# Fitting a nanobody to an HTH LytTR-type domain

An exposed protein surface that mixes aromatic, charged and neutral polar side chains poses a chemical problem. Covering its nonpolar parts can release ordered water, but every polar group covered along the way loses water too and may need a new partner. The site considered here, on an HTH LytTR-type domain-containing protein from Paenibacillus, presented such a mixture to a nanobody.

Target sequence: MYVSVTRSVEGIGMESIHVDDILFLETSQSRILVHTKDGVYYVPNTLERWMRAFGSIGQQFEMVDRCSIANLNRVRRIDPVWCRLYFDDNPSEGAKPCNVARSHYRKVANKIEEIRKA

Starting nanobody: QVQLVESGGGLVQAGGSLRLSCAASGYTSSIDRMGWFRQAPGKEREGVAAMYIDSGTTLYADSVKGRFTISRDKGKNTVYLQMDSLKPEDTATYYCAADLRFGDGSSQDQWGQGTQVTVSS

Here is the predicted structure of the unmutated complex.
């Protein structure tokens, strides 16, 4: 599945990215940011609508925060103290980590463990 | 913008204690969490302790539970890490960190420069 994204909030610089390249989505200033290893893009709609769309095609996206959904298949490491998801083996480089709300952490961590064992 | 300044690192013998301080300045009302990470040479940076500023809730790495205590100065944006019963394995650069949360739901990390803690056997 490919997703149409833009490089700016104004909708300029339209591109298509593969859903497997998406690390996480978050809201910022009434916009939805799409985080990838190559950069940050913008999409319209709501996180709930994107969650539903990804779920309909069997993608393992999870609501991790009221303002974020994460691609659990792309998670490389978690930090239980700070409730963070890392998408790189070297967390000092690469994409921004995704914060998980403390109330969601146990569920999210369990799902990641299930994916790793499957 | 928020600035973080750590202090209190140093050299200590195993079984000893140190107290780290982290003072935050600037737009500190945006701070959601404060605490510490550590990184030993050749290892990944790991979370050590965190405090949620509004609730005072604390979290600790399993390796430091019962030995380390995070606390804050009432009325200031300063957090402390009391490190007791130190082990050589605790040797690392300790970084103060803050997670900033803004009204639109966006977040940002802020890091200190780091302070060295060395525990000799």
């Amino acid at each position: 599945m490919y997703v149409s994204v833009t490089r700016s909030v104004e909708g300029i610089g339209m591109e298509s990215i593969h859903v497997d390249d998406i690390l996480f989505l978050e809201t910022s200033q009434s916009r939805i940011l799409v985080h990838t290893k190559d950069g940050v893009y913008y999409v319209p709609n709501t996180l709930e609508r994107w969650m539903r769309a990804f779920g309909s095609i069997g993608q393992q996206f999870e609501m991790v925060d009221r303002c974020s959904i994460a691609n659990l298949n792309r998670v490389r490491r978690i930090d239980p103290v700070w409730c963070r998801l890392y998408f790189d083996d070297n967390p000092s480089e690469g994409a921004k980590p995704c914060n998980v709300a403390r109330s969601h952490y146990r569920k999210v961590a369990n799902k990641i463990e299930e994916i790793r064992k499957a | 913008q928020v600035q973080l300044v750590e202090s209190g690192g140093g050299l200590v013998q195993a079984g000893g204690s140190l107290r780290l301080s982290c003072a935050a300045s600037g737009y500190t009302s945006s701070i959601d969490r404060m605490g510490w990470f550590r990184q030993a040479p050749g290892k990944e940076r790991e979370g050590v302790a965190a405090m949620y500023i509004d609730s005072g809730t604390t979290l600790y790495a399993d390796s430091v539970k019962g030995r380390f205590t995070i606390s804050r100065d009432k009325g200031k944006n300063t957090v402390y890490l009391q490190m007791d019963s130190l082990k050589p394995e605790d040797t690392a650069t300790y970084y103060c960190a803050a997670d900033l949360r803004f009204g639109d739901g966006s977040s940002q990390d802020q890091w200190g420069q780091g302070t060295q803690v060395t525990v000799s056997s």

Structures and outcomes alike were computed rather than measured, with each effect inferred by comparing predicted interfaces. Residues are numbered sequentially along each chain, not by an antibody numbering scheme.

In the starting model, the nanobody's R33, F37, A50 and A97 packed around W82, a tryptophan in a target loop. CDR2 lay against the target's V81 and R102, while CDR3 reached its Q29, R84, K96 and N99. Each candidate carried one new nanobody mutation and was compared with the running best, initially this starting design.

## A50D

Replacing A50 in CDR2 with aspartate was strongly disfavored by the calculation. The alanine had packed against the target's W82, whereas the mutant could not be placed with confidence, leaving its contacts unknown. A plausible cause was the cost of forcing a carboxylate, stripped of water, against the indole ring. Alanine stayed.

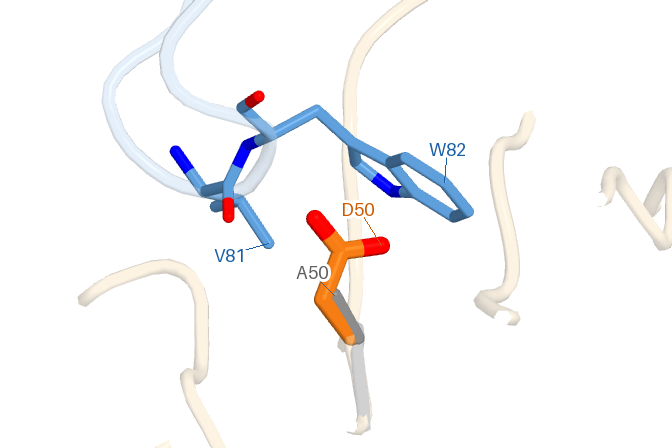
A50D is laid onto the earlier design's pose near the target's V81 and W82, with the old side chain gray, the new one orange and target residues blue. Only one of the repeated predictions is pictured each time, with dashes for its possible hydrogen bonds; the discussion ignores those that don't recur across predictions.

## A97M

The CDR3 mutation A97M was predicted to improve binding. Both side chains touched the target's W82, but the longer, flexible methionine probably covered the ring more fully. Nearby, the hydrogen bond to the target's N99 passed from the nanobody's D99 to its S107. This candidate became the running best.

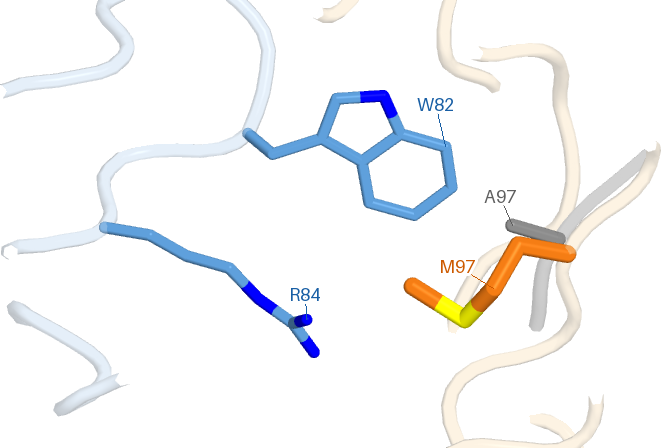
A97M is shown with the target's W82 and R84.

## D109Y

Tyrosine in place of D109, in CDR3, was predicted to diminish binding sharply. The aspartate had formed a salt bridge with R84 on a target strand; the tyrosine rested against the target's P97 instead. Hydrogen bonds from the nanobody's D104 to the target's Q29 backbone and from S107 to the target's N99 also disappeared. The new packing seemed a poor exchange for these polar interactions, and D109 was retained.

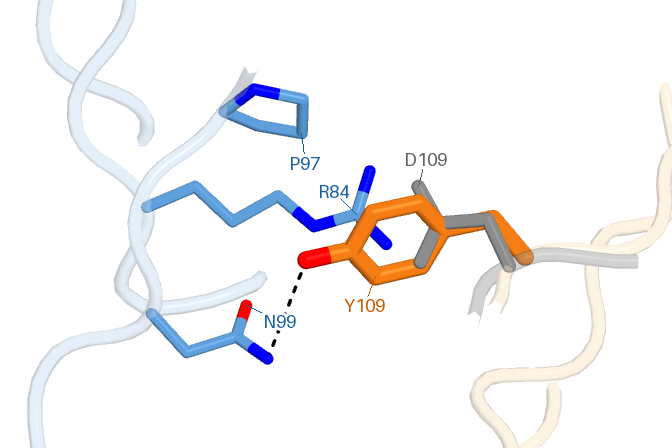
D109Y is shown with the target's R84, P97 and N99.

## A50I

The A50I candidate was expected to be a weaker binder than the running best. Isoleucine kept the contact with the target's W82 and added one with V81, so the contacts alone did not explain the decline. Together with A50D, the result suggested a tight space suited to a small nonpolar residue. The mutation was dropped.

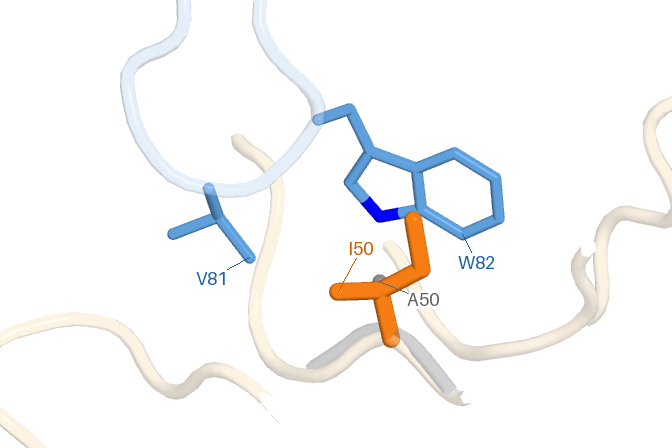
A50I is shown with the target's V81 and W82.

## T57A

Shortening T57 in CDR2 to alanine left predicted binding about the same. Threonine had packed against R102 on a target helix, which alanine only grazed, and the nanobody's D104 lost its hydrogen bond to the target's Q29 backbone. Neither interaction appeared to contribute much. The running best kept T57.

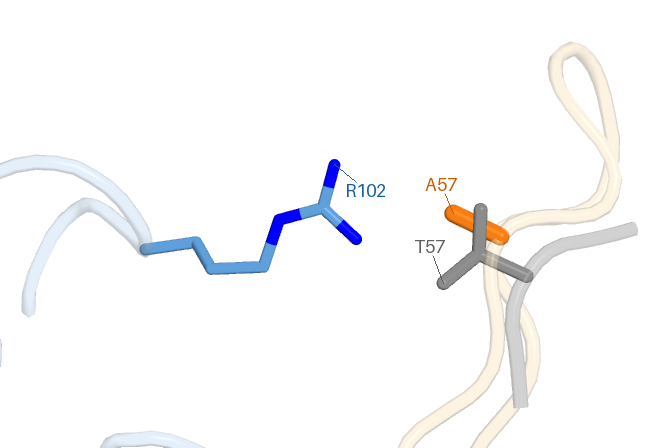
T57A is shown with the target's R102.

## D99L

The calculation favored D99L in CDR3. In the running best, the aspartate had formed a salt bridge with the target's R84; leucine instead packed against the target's N99. The nanobody's R33 lost its hydrogen bond to that asparagine but was also no longer close to the like charge of R84, and the nanobody's G47 lost a backbone hydrogen bond to the target's D79.

A salt bridge must repay the cost of removing water from its charges, and here nonpolar packing may have been the better bargain. L99 was carried forward alongside M97.

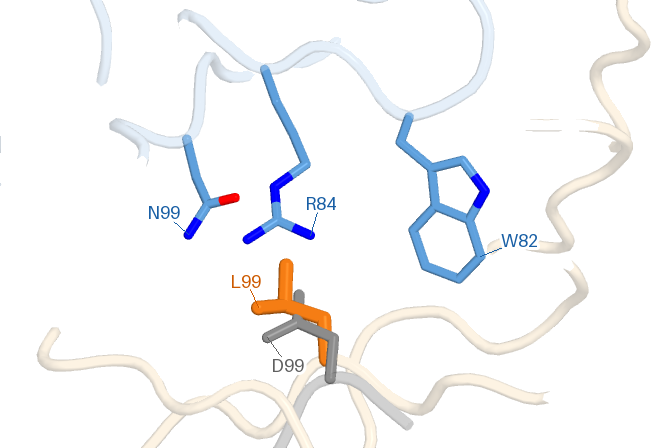
D99L is shown with the target's W82, R84 and N99.

## M97D

M97D was predicted to impair binding severely. Aspartate still touched the target's W82 and even gained a salt bridge with R84. That ion pair presumably could not compensate for replacing methionine's nonpolar surface with a charge beside the indole, a reading consistent with the earlier gain from alanine to methionine. M97 remained.

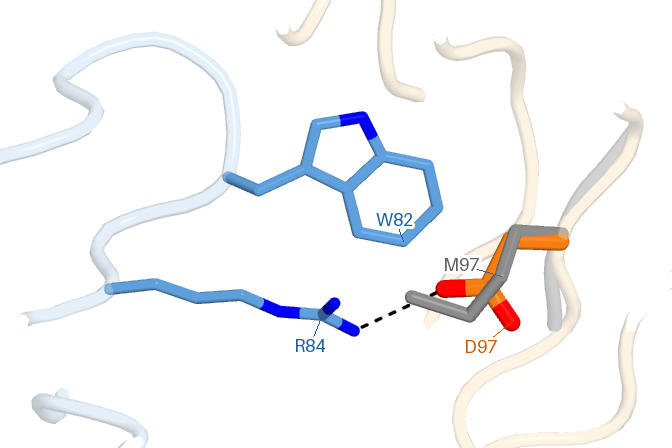
M97D is shown with the target's W82 and R84.

## Y52R

Arginine at CDR2 position 52 was disfavored by the calculation. Tyrosine had packed against the target's R102, but the arginine found no stable partner. The nanobody's L59 picked up contact with R102 as T57 lost it, and A50 lost contact with the target's V81. An aromatic ring can lie favorably against an arginine, whereas a second positive charge may have been repelled. The mutation was discarded.

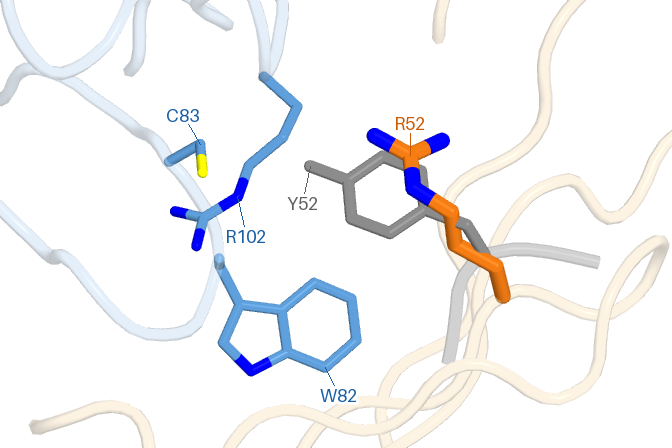
Y52R is shown with the target's W82, C83 and R102.

## G35N

The CDR1 mutation G35N was expected to give a much weaker binder. Glycine had only brushed the target's W82, and the asparagine variant yielded no reliable model of the complex. Glycine's lack of a side chain may have left room for the tryptophan, although an effect on the nanobody's own fold could not be excluded. G35 was kept.

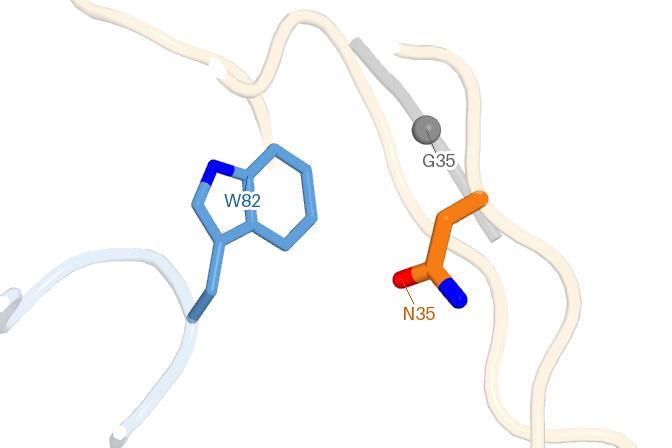
G35N is shown with the target's W82.

## L59T

Exchanging L59 in CDR2 for threonine made no appreciable difference to predicted binding. Like leucine, threonine packed against the target's V81, and it added a hydrogen bond to that residue's backbone. The nanobody's A50 meanwhile lost contact with V81. Gain and loss may have cancelled, and the running best retained leucine.

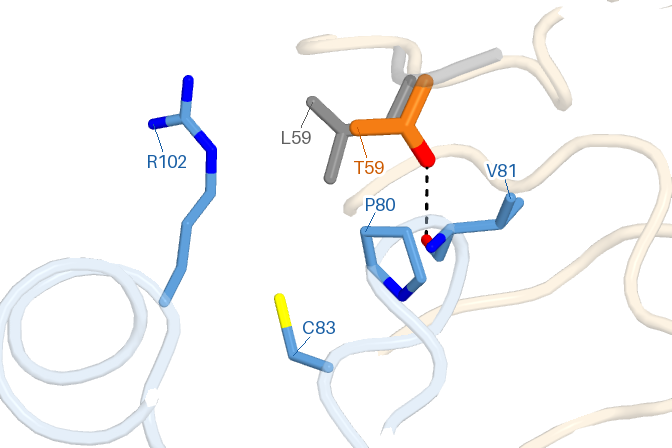
L59T is shown with the target's P80, V81, C83 and R102.

## L99S

L99S was predicted to diminish binding. Leucine's packing against the target's N99 was lost, and the small serine made only glancing contact with W82 and R84. The nanobody's R33 again lay near the positive charge of R84. The advantage of D99L therefore seemed to involve leucine's nonpolar bulk as well as any benefit from removing the acid. L99 stayed.

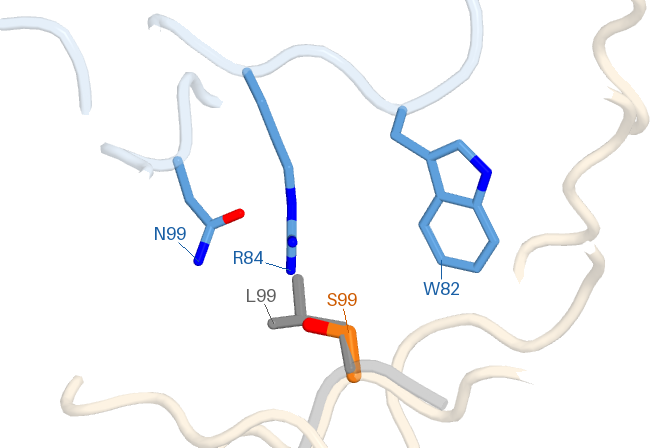
L99S is shown with the target's W82, R84 and N99.

## D109T

The calculation strongly disfavored D109T. Short and uncharged, threonine scarcely reached the target's R84, so the salt bridge was lost. The nanobody's A49 gained a backbone hydrogen bond to the target's W82, while D104 lost its packing against the target's S28. As with tyrosine, the missing ion pair was the likeliest cause, and aspartate was retained.

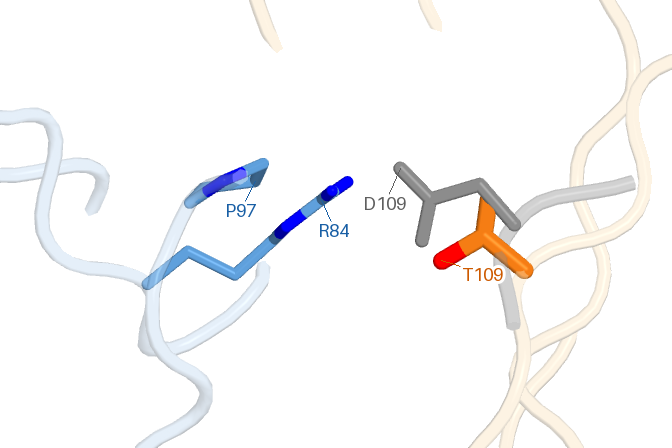
D109T is shown with the target's R84 and P97.

## S107I

With S107I in CDR3, predicted binding was essentially unchanged. Serine's hydrogen bond to the target's N99 gave way to packing by isoleucine, while the nanobody's L99 lost its own contact with that asparagine. One nonpolar contact may simply have displaced another. The mutation was not carried forward.

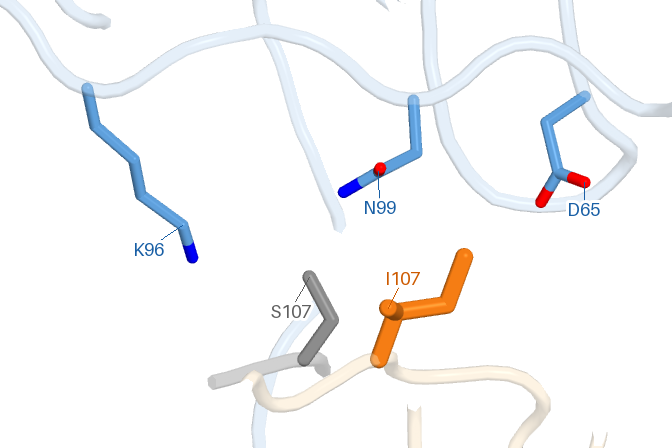
S107I is shown with the target's D65, K96 and N99.

## Y52F

Y52F, which removed only a hydroxyl group, was predicted to boost binding. Phenylalanine preserved the packing against the target's R102 and also touched C83. Elsewhere, the nanobody's R33 gained a hydrogen bond to the target's V100 backbone, E44 gained one to S92, and the A49 backbone gained one to W82, while T57 lost contact with R102.

Read alongside Y52R, this suggested that the ring was the useful feature and that it settled better without the hydroxyl. The candidate became the running best, carrying F52, M97 and L99.

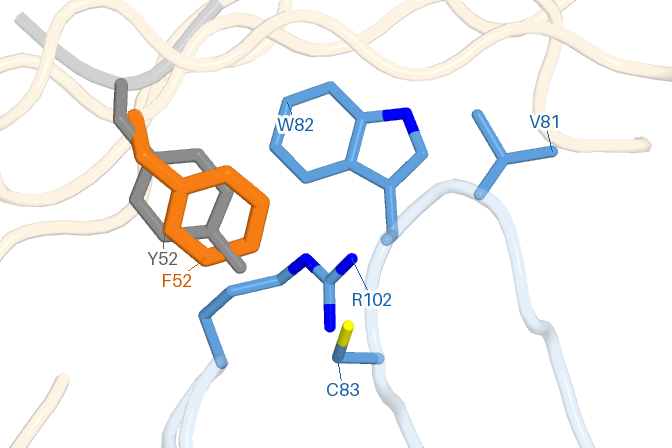
Y52F is shown with the target's V81, W82, C83 and R102.

## D109P

Proline at position 109 was predicted to impair binding. It gave up the salt bridge with the target's R84 and made no lasting contact of its own. The nanobody's R33 gained a hydrogen bond to the target's C83 backbone, but E44 and S107 lost theirs to the target's S92 and K96, and the nanobody's R101 came near the like-charged R66. Loss of the ion pair again offered the simplest explanation. D109 remained.

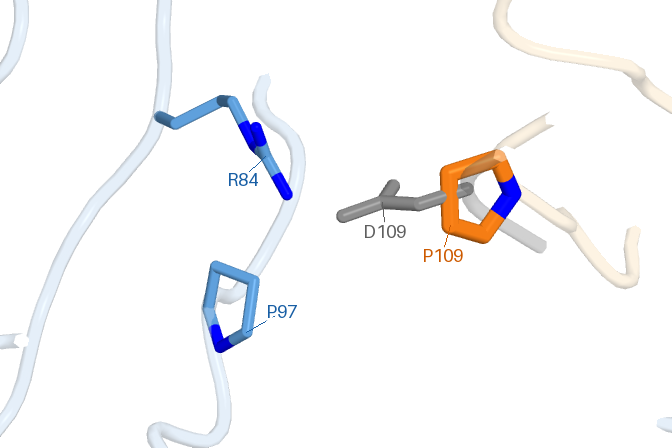
D109P is shown with the target's R84 and P97.

## S107T

The calculation was largely indifferent to S107T. Threonine, which also carries a hydroxyl, reproduced serine's hydrogen bond to the target's N99 and the backbone hydrogen bond to K96. As isoleucine had suggested, this position appeared to have room to spare. Serine was left in place.

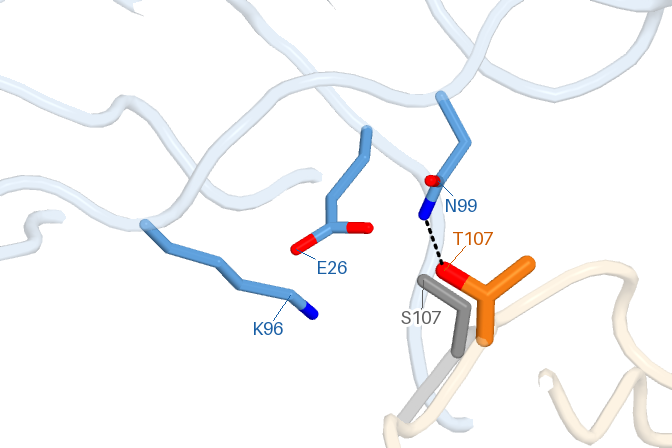
S107T is shown with the target's E26, K96 and N99.

## D109Q

D109Q was expected to yield a weaker binder. Glutamine still reached the target's R84, but with a hydrogen bond in place of the salt bridge. The nanobody's E44 moved from the target's P91 and S92 to pair with R77, S107 lost its backbone hydrogen bond to K96, and R33 gained a bond to the C83 backbone. A neutral partner apparently could not replace the negative charge, and the mutation was set aside.

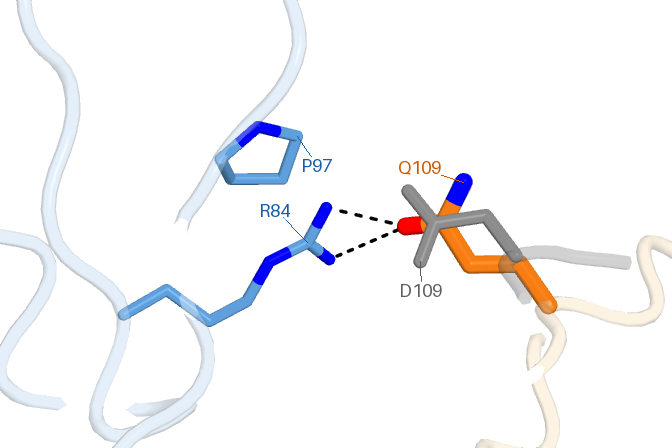
D109Q is shown with the target's R84 and P97.

## D109Y with F52 and L99 present

Introduced into the current running best, D109Y was heavily disfavored by the calculation. This time tyrosine hydrogen-bonded to the target's R84 as well as packing against P97, and the nanobody's E44 left the target's N90, P91 and S92 for a salt bridge with R77. Every replacement of D109 had removed the charge and fared worse, although the contacts did not explain why tyrosine and threonine cost more than proline and glutamine. Aspartate stayed.

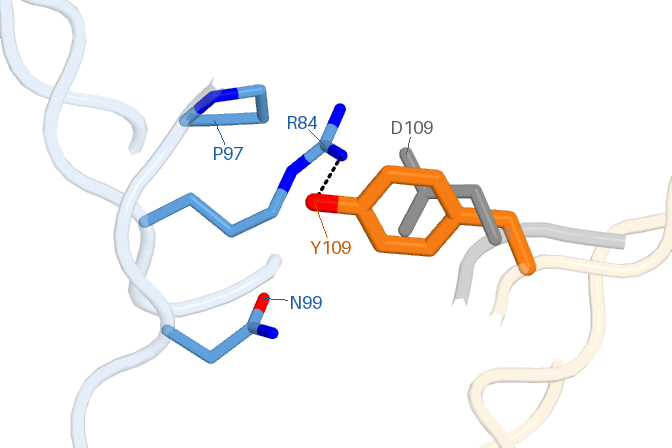
D109Y in the later background is shown with the target's R84, P97 and N99.

## R33S

Cutting R33 in CDR1 back to serine was predicted to impair binding greatly. Arginine had packed against the target's W82 and hydrogen-bonded to the backbones of W82 and V100; serine only skimmed the tryptophan. The nanobody's A49 lost its backbone bond to W82, E44 shifted from the target's N90 and S92 toward R77, and G47 regained its backbone bond to D79. Arginine's long stem and hydrogen-bonding tip probably anchored this region together, and R33 was kept.

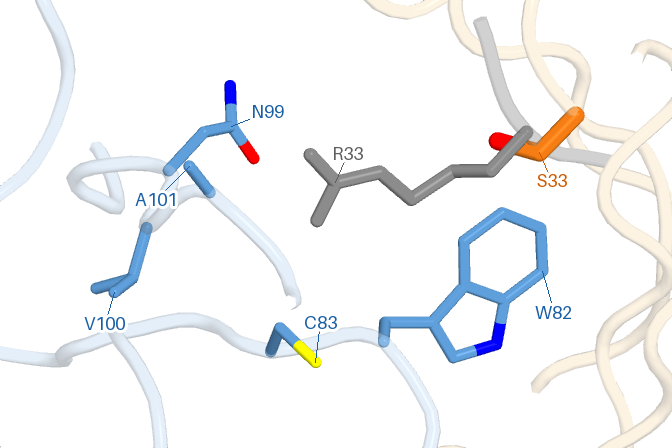
R33S is shown with the target's W82, C83, N99, V100 and A101.

## The resulting design

The best design overall combined A97M, D99L and Y52F. Its interface was modelled with confidence, and it was expected to be a much stronger binder than the starting nanobody.

Final sequence: QVQLVESGGGLVQAGGSLRLSCAASGYTSSIDRMGWFRQAPGKEREGVAAMFIDSGTTLYADSVKGRFTISRDKGKNTVYLQMDSLKPEDTATYYCMALLRFGDGSSQDQWGQGTQVTVSS

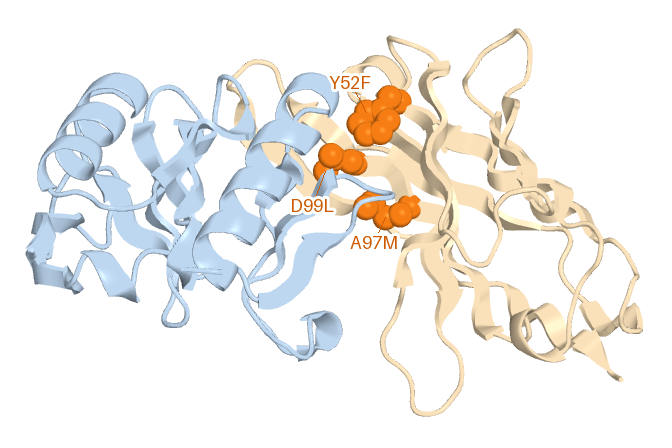
The whole final complex is shown with the target pale blue, the nanobody pale orange and the side chains that differ from the start as orange spheres.

## What this target asks of a binder

The predictions favored a close fit around the target's W82. In the nanobody, this meant methionine at 97, a small alanine at 50, glycine at 35, and arginine at 33 to pack against the ring and reach the target's backbone. Framework residue F37 also touched the tryptophan but was never varied.

Beyond that center, the calculation preferred leucine at nanobody position 99 against the target's N99, phenylalanine at 52 against C83 and R102, and aspartate at 109 opposite R84. Positions 57, 59 and 107 tolerated the substitutions tried without a clear gain.

The changes to avoid, by these predictions, were acids at 50 or 97, extra bulk at 35 or 50, serine at 33 or 99, a positive charge at 52, and loss of the negative charge at 109. A salt bridge to the target's R84 was favored from position 109, yet nonpolar side chains were preferred at 97 and 99, even though aspartate at either could form that bridge.